Biochemist: How does a binder grip a surface that mixes acidic and amide side chains, which are comfortable in water, with nonpolar patches that favor burial? That is the problem at this helix-and-loop site on a tetratricopeptide repeat protein from Paenibacillaceae.

The target sequence is: MANDKQKKPLEEVKKLHAKGVDGDKKAAKNANEKLAKLREAEPSDALIEAYYGSSLALLARDAAKPLEKADKAQEGLDALNRAVKLDPGHKEIRLLRANVCVRLPESYFQCSRTAIEDFTFLLDRYKENSSYLSHKQVSEILRQLSTAYQNAGNPAEASAVLQRLAQHKSAKK

The starting nanobody is: DVQLQESGGGLVQAGGSLRLSCAASGSDLSDYASGWWRQAPGKEREFVARILGNRKTILADSVKGRFTISIDSAENTLALQMNRLKPEDTAVYYCFALDDREYWGQGTQVTVSS

Co-folded model of the target and the binder:
Amino acid sequence: MANDKQKKPLEEVKKLHAKGVDGDKKAAKNANEKLAKLREAEPSDALIEAYYGSSLALLARDAAKPLEKADKAQEGLDALNRAVKLDPGHKEIRLLRANVCVRLPESYFQCSRTAIEDFTFLLDRYKENSSYLSHKQVSEILRQLSTAYQNAGNPAEASAVLQRLAQHKSAKK
Amino acid sequence: DVQLQESGGGLVQAGGSLRLSCAASGSDLSDYASGWWRQAPGKEREFVARILGNRKTILADSVKGRFTISIDSAENTLALQMNRLKPEDTAVYYCFALDDREYWGQGTQVTVSS
Repeated sequence: MANDKQKKPLEEVKKLHAKGVDGDKKAAKNANEKLAKLREAEPSDALIEAYYGSSLALLARDAAKPLEKADKAQEGLDALNRAVKLDPGHKEIRLLRANVCVRLPESYFQCSRTAIEDFTFLLDRYKENSSYLSHKQVSEILRQLSTAYQNAGNPAEASAVLQRLAQHKSAKK
Repeated sequence: DVQLQESGGGLVQAGGSLRLSCAASGSDLSDYASGWWRQAPGKEREFVARILGNRKTILADSVKGRFTISIDSAENTLALQMNRLKPEDTAVYYCFALDDREYWGQGTQVTVSS
């Protein structure tokens, strides 16, 4: 009975968020609603703020009207930016913001440079400590960093990152 | 589809003001995510400003405090008010709209003399 009272509401919402990321629109909406309540209760918690921002980006993905998509995406980006300000060194927060920014339309949002910043931050930490990211995480970050450089109009940098990805895959554990 | 036509460009002295207008036709501009970009000679196109449905505006750092973006739904126009102009603001200014496609105007030249 004591185990049931140790549930972590944020950990439960992370599972809904993950289903939402995979395309489950109902899970994305439920995650956003729960995160709004958690955010209201703990308005200075950086990780809650970041997940709230990420869930708004999922709602933007799922919205039908272009202006509604843009409004929700900007609200999500604003929340992610606040979260990084609150805890700039947080790995999961940097991952959440980078993943949103790399997927947003560059011509409207111009946030590919933010994605590059966050992915570079994570890779620099990995260079200092190889336990910081898994082999699979590094592969995904390098792939997404290449995409961010392409979106930013830097195809030479994108190609260099793809070479790093190929080398990383060859050193697979 | 939306068609975009910019106007209001010209030659102005440093410190002066200009107001650019983007007339939209074919569709209601308020149904699109819209904004302004510019391209200086020999440079890549750069973001200037965008406007959101909740009336929030986002401006590039280089123009914050000097430029204002607004939309007139009745006239179906997007405006860029440019104050305290600098020679660095010299560029062709493009109106931009987005749904699942990108729509660009032809551009209007702004030249700021020192």

Structural biologist: The structures here are computed, so every effect on binding is a prediction rather than a measurement. Numbering runs sequentially along each chain, not by an antibody scheme. At the start, all three binding loops, CDR1 to CDR3, and part of the framework meet the target loop around S107 and Y108. CDR2 also reaches the target's helical D71, Q74 and D78.

Biochemist: What does E102->R do in the binder's CDR3?

Structural biologist: Predicted affinity decreases sharply. The glutamate hydrogen-bonds to target S107, whereas the mutant cannot be placed reliably. Arginine is longer, positive and a hydrogen-bond donor, so it probably cannot stand in for a carboxylate. The start remains the running best.

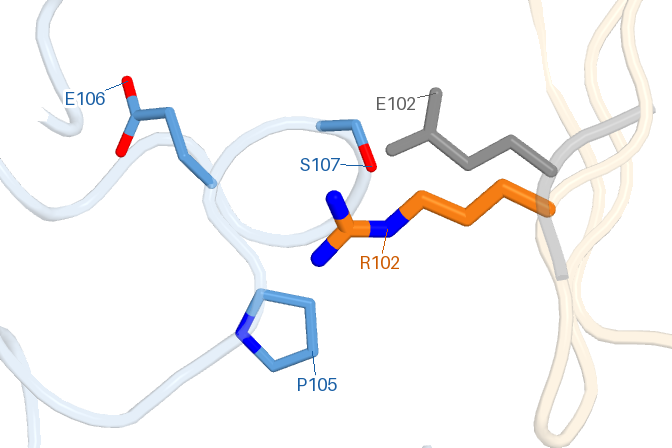
E102->R near target P105, E106 and S107, with the old side chain gray, the new one orange and target residues blue. Each close-up shows one of several predicted models, with close polar atoms joined by dashes; a bond that most other predictions lack is treated as absent in the text.

Biochemist: And N54->Y, in CDR2?

Structural biologist: It is predicted to be harmful and is dropped. The asparagine only grazes target D71, and tyrosine finds no lasting partner. Binder L52 gains packing against target A70 and D71, but binder G53 loses its backbone hydrogen bond to D71, suggesting an unfavorable shift of the loop.

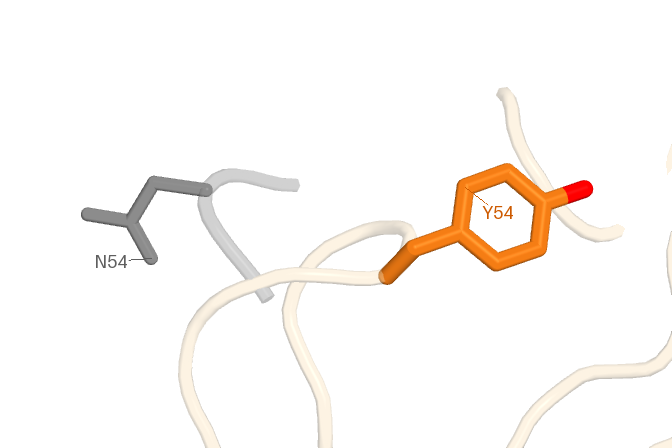
N54->Y, with the old binder superimposed on the new pose.

Biochemist: What about L52->W in the same loop?

Structural biologist: That is predicted to be strongly deleterious, so leucine stays. It lies against target Q74 and Y108, and with tryptophan no convincing complex emerges. The double ring may be too large for that space.

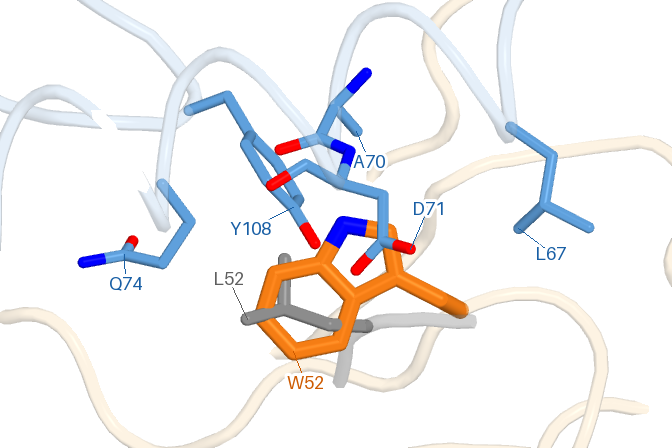
L52->W with target L67, A70, D71, Q74 and Y108.

Biochemist: How does R50->K fare, also in CDR2?

Structural biologist: It is predicted to be neutral, leaving the running best as it is. Like arginine, lysine hydrogen-bonds to target Q74 and the Y108 backbone and rests against Y108. It gives up a hydrogen bond to target Q110 and packing with F109, so these appear dispensable.

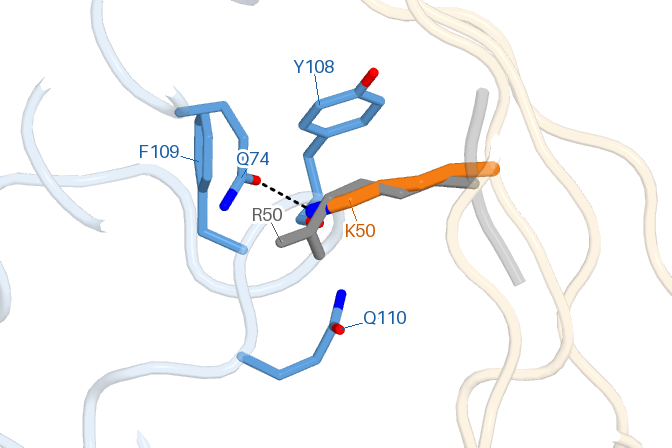
R50->K with target Q74, Y108, F109 and Q110.

Biochemist: What happens with A33->I in CDR1?

Structural biologist: A large decrease in predicted affinity rules it out. Alanine's methyl group sits against target Y108, and the mutant has no dependable binding geometry. A branched side chain plausibly crowds the ring.

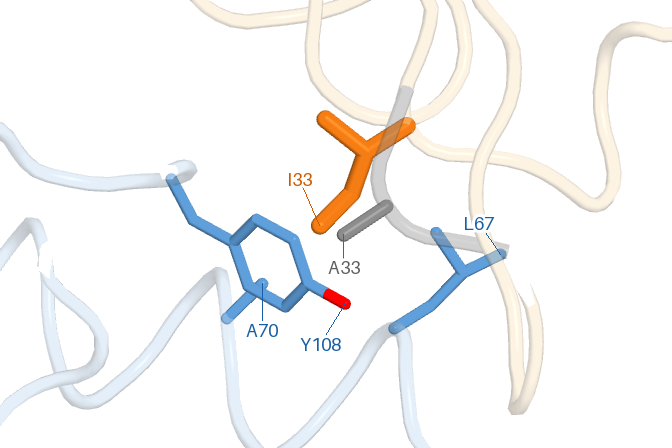
A33->I with target L67, A70 and Y108.

Biochemist: And next door, Y32->R?

Structural biologist: Predicted affinity decreases, and the mutation is set aside. Tyrosine brushes target L67, while arginine skims P66 and L67, nonpolar residues that offer its charge little. Binder W104 gains contact with target S107, but binder D99 loses contact with P66.

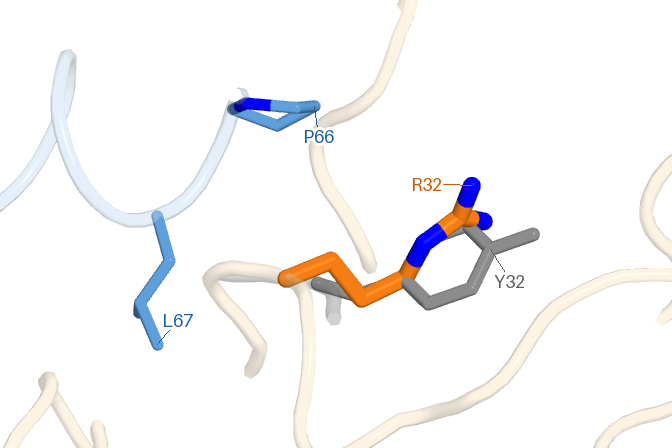
Y32->R beside target P66 and L67.

Biochemist: What if A33->K in CDR1 comes with R50->S in CDR2?

Structural biologist: The pair is predicted to be very harmful and is discarded. Both original residues touch target Y108, and the mutant's placement is uncertain. Lysine could crowd that ring, and serine is probably too short for arginine's hydrogen bonds, but their effects cannot be separated.

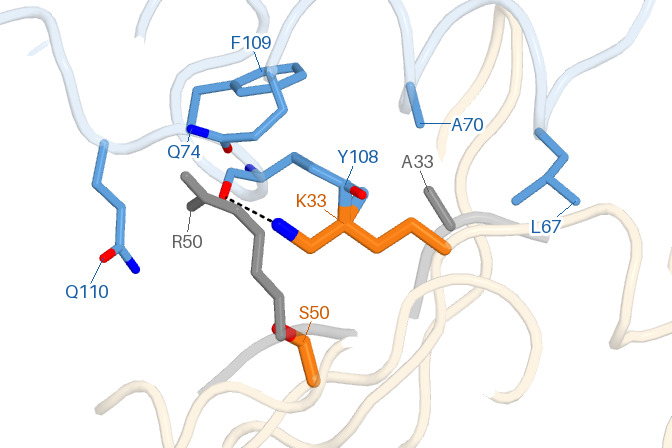
A33->K and R50->S with target L67, A70, Q74, Y108, F109 and Q110.

Biochemist: What does K56->N do in CDR2?

Structural biologist: Predicted affinity increases, making this mutant the running best. Lysine's salt bridge to target D78 disappears and asparagine has no persistent contact, but the backbone of binder N54 gains a hydrogen bond to target D71. Exposed salt bridges often contribute little in water, so a better-seated loop may outweigh the loss.

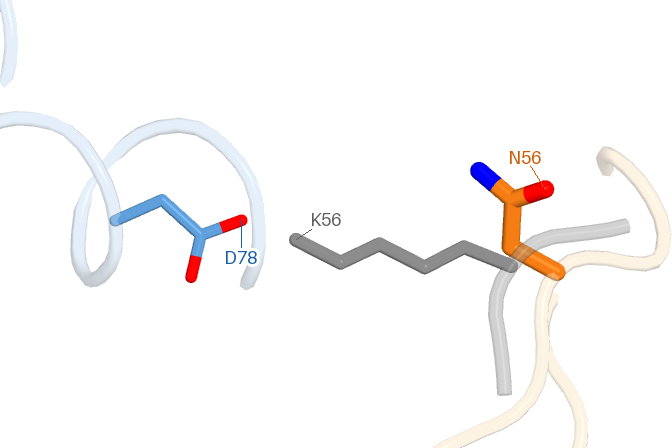
K56->N near target D78.

Biochemist: On that background, how about F96->K with E102->M, both in CDR3?

Structural biologist: Together they are predicted to be highly deleterious, and neither is kept. Binder F96 lies against target S107 and Y108, and E102 hydrogen-bonds to S107. The mutant yields no trustworthy arrangement. Putting charge in place of the ring, removing the carboxylate, or both could be responsible.

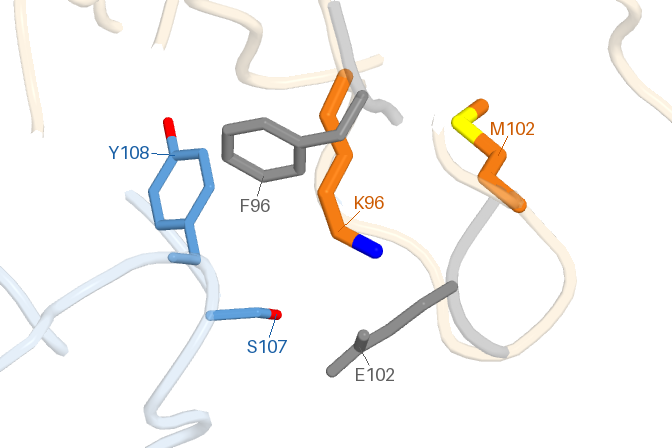
F96->K and E102->M with target S107 and Y108.

Biochemist: What about R50->G in CDR2?

Structural biologist: Predicted affinity decreases greatly, so the K56->N mutant remains the running best. Glycine loses arginine's hydrogen bonds and hardly reaches target Y108. Binder I51 and G53 lose backbone hydrogen bonds to target Y108 and D71, respectively, and binder L52 leaves target Q74. New contacts from binder D31, Y32 and W37 apparently cannot compensate. Arginine seems to support this arrangement of CDR2.

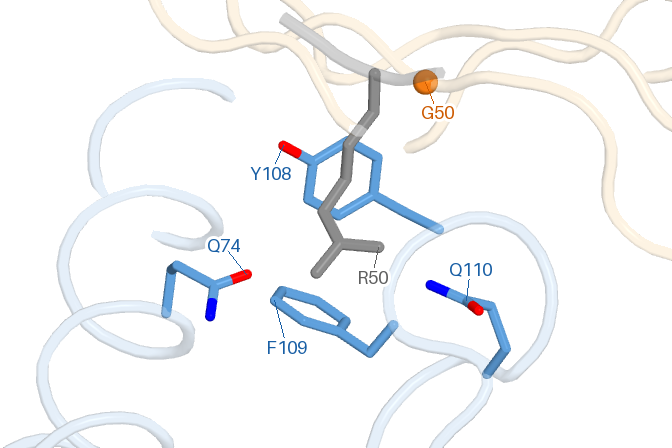
R50->G with target Q74, Y108, F109 and Q110.

Biochemist: And Y32->V in CDR1 together with T57->P in CDR2?

Structural biologist: That combination is predicted to be beneficial and joins K56->N in the running best. Valine packs against target P66, where tyrosine only brushed L67. Neither threonine nor proline at binder position 57 holds a target contact, although proline restricts the backbone and might reshape CDR2.

Binder R55 gains a salt bridge to target D71, binder L52 moves from target Q74 to L67, and binder W37 reaches target E106. Meanwhile, binder R50 loses target F109, and binder I51 loses its hydrogen bond to target Y108. Neither mutation can take the credit alone.

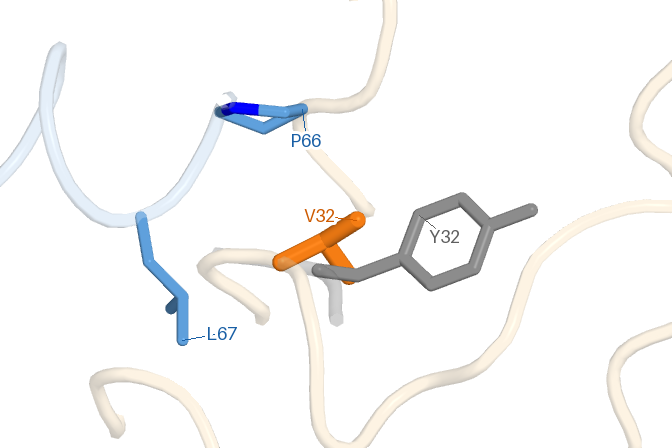
Y32->V beside target P66 and L67.

Biochemist: How does R55->K in CDR2 compare?

Structural biologist: It is predicted to be harmless but brings no gain, so arginine stays. The salt bridge to target D71 goes, and lysine makes no stable replacement. That bridge apparently adds little in this background.

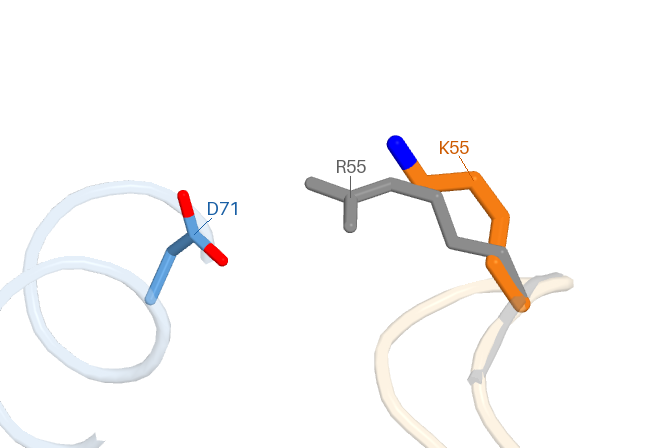
R55->K near target D71.

Biochemist: What about V32->L in CDR1 plus N56->G in CDR2?

Structural biologist: Predicted affinity is essentially unchanged, and the running best stands. Leucine covers target P66 as valine does, and neither asparagine nor glycine engages the target consistently. Binder E102 adds packing with target P105, without evident benefit.

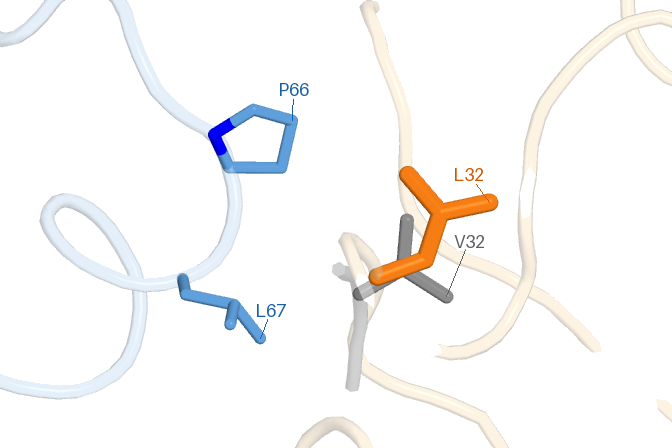
V32->L beside target P66 and L67.

Biochemist: And L52->I in CDR2?

Structural biologist: This mutation is predicted to be deleterious and is not carried forward. Leucine touches target L67 and D71, and isoleucine keeps both while adding A70 and Y108, so the contacts do not explain the result. Branching nearer the backbone may strain the loop.

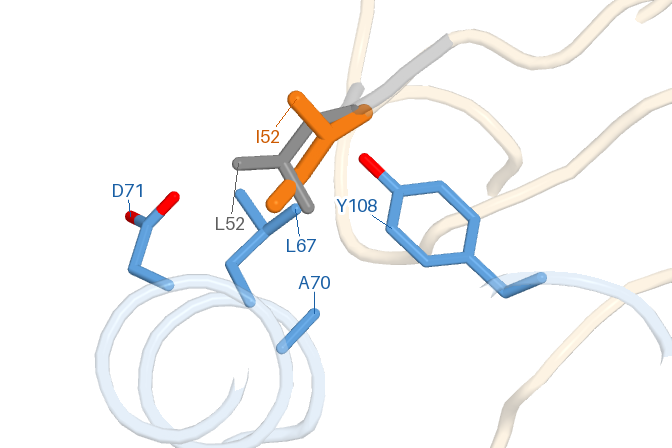
L52->I with target L67, A70, D71 and Y108.

Biochemist: What does R50->G do in CDR2 of the present running best?

Structural biologist: Here it is predicted to be helpful, and this mutant becomes the running best. Arginine's hydrogen bonds to target Q74 and the Y108 backbone vanish, leaving glycine just grazing Y108. But binder R55 now hydrogen-bonds to the target D71 backbone, lies against Q74 and adds a salt bridge to D78. Binder V32, L52 and L98 lose packing with target P66, L67 and Y108, respectively.

The same mutation was predicted to be very harmful before Y32->V and T57->P arrived. That pair may have rearranged CDR2 so that it depends less on R50, whose removal then lets R55 settle along the acidic helix.

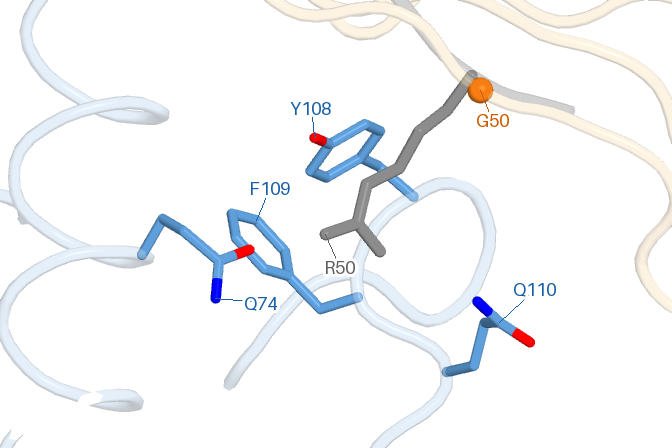
R50->G with target Q74, Y108, F109 and Q110.

Biochemist: What happens with S34->M in CDR1 and E102->W in CDR3?

Structural biologist: Predicted affinity decreases steeply, and both are rejected. Serine only lightly touches target Y108, but the glutamate hydrogen-bonds to target S107 and to the backbone of E106 and S107. No reliable complex is found for the mutant. Losing the carboxylate would fit the other mutants at binder position 102, though methionine's bulk may contribute.

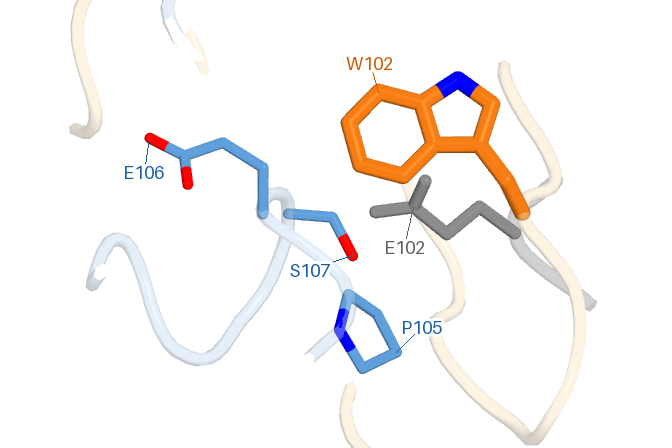
E102->W, overlaid on the earlier design's pose, with target P105, E106 and S107.

Biochemist: Which design comes out best overall?

Structural biologist: The one carrying Y32->V, R50->G, K56->N and T57->P. Its predicted affinity is far above that of the start, and its interface is modeled with confidence.

Its sequence is: DVQLQESGGGLVQAGGSLRLSCAASGSDLSDVASGWWRQAPGKEREFVAGILGNRNPILADSVKGRFTISIDSAENTLALQMNRLKPEDTAVYYCFALDDREYWGQGTQVTVSS

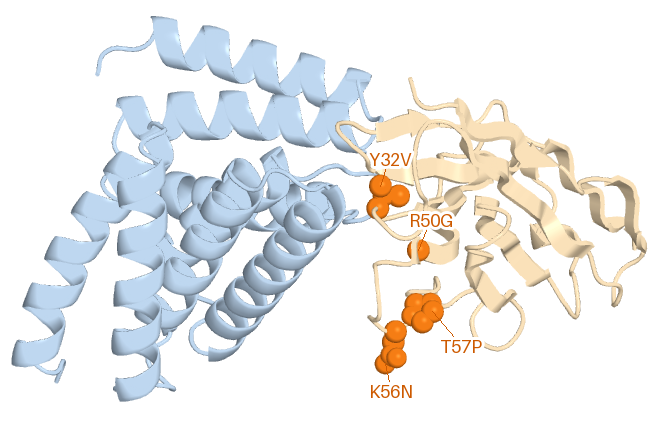
The whole final complex, with the target pale blue, the binder pale orange and side chains that differ from the start as orange spheres.

Biochemist: So what does this target want from a binder?

Structural biologist: The predictions favor a close, largely nonpolar fit around the target loop from P105 to Q110. The binder supplies a small A33, aromatic W37, F47, F96 and W104, and aliphatic I58 and L98, though most of these were never varied. They also favor a carboxylate at binder position 102 to accept hydrogen bonds from that loop, and leucine over isoleucine or tryptophan at 52.

Along the target helix, the binder's D31 backbone pairs with that of target L67, and binder R55 spans acidic D71 and D78. Glycine at binder position 50 is favored only with V32 and P57 present; without them, a long basic side chain does better. Asparagine is preferred to lysine at 56.

The predictions argue against bulk at binder position 33, arginine at 32, tyrosine at 54 and replacing E102. They also show that extra contacts need not help, and that a mutation's value can reverse when other positions change.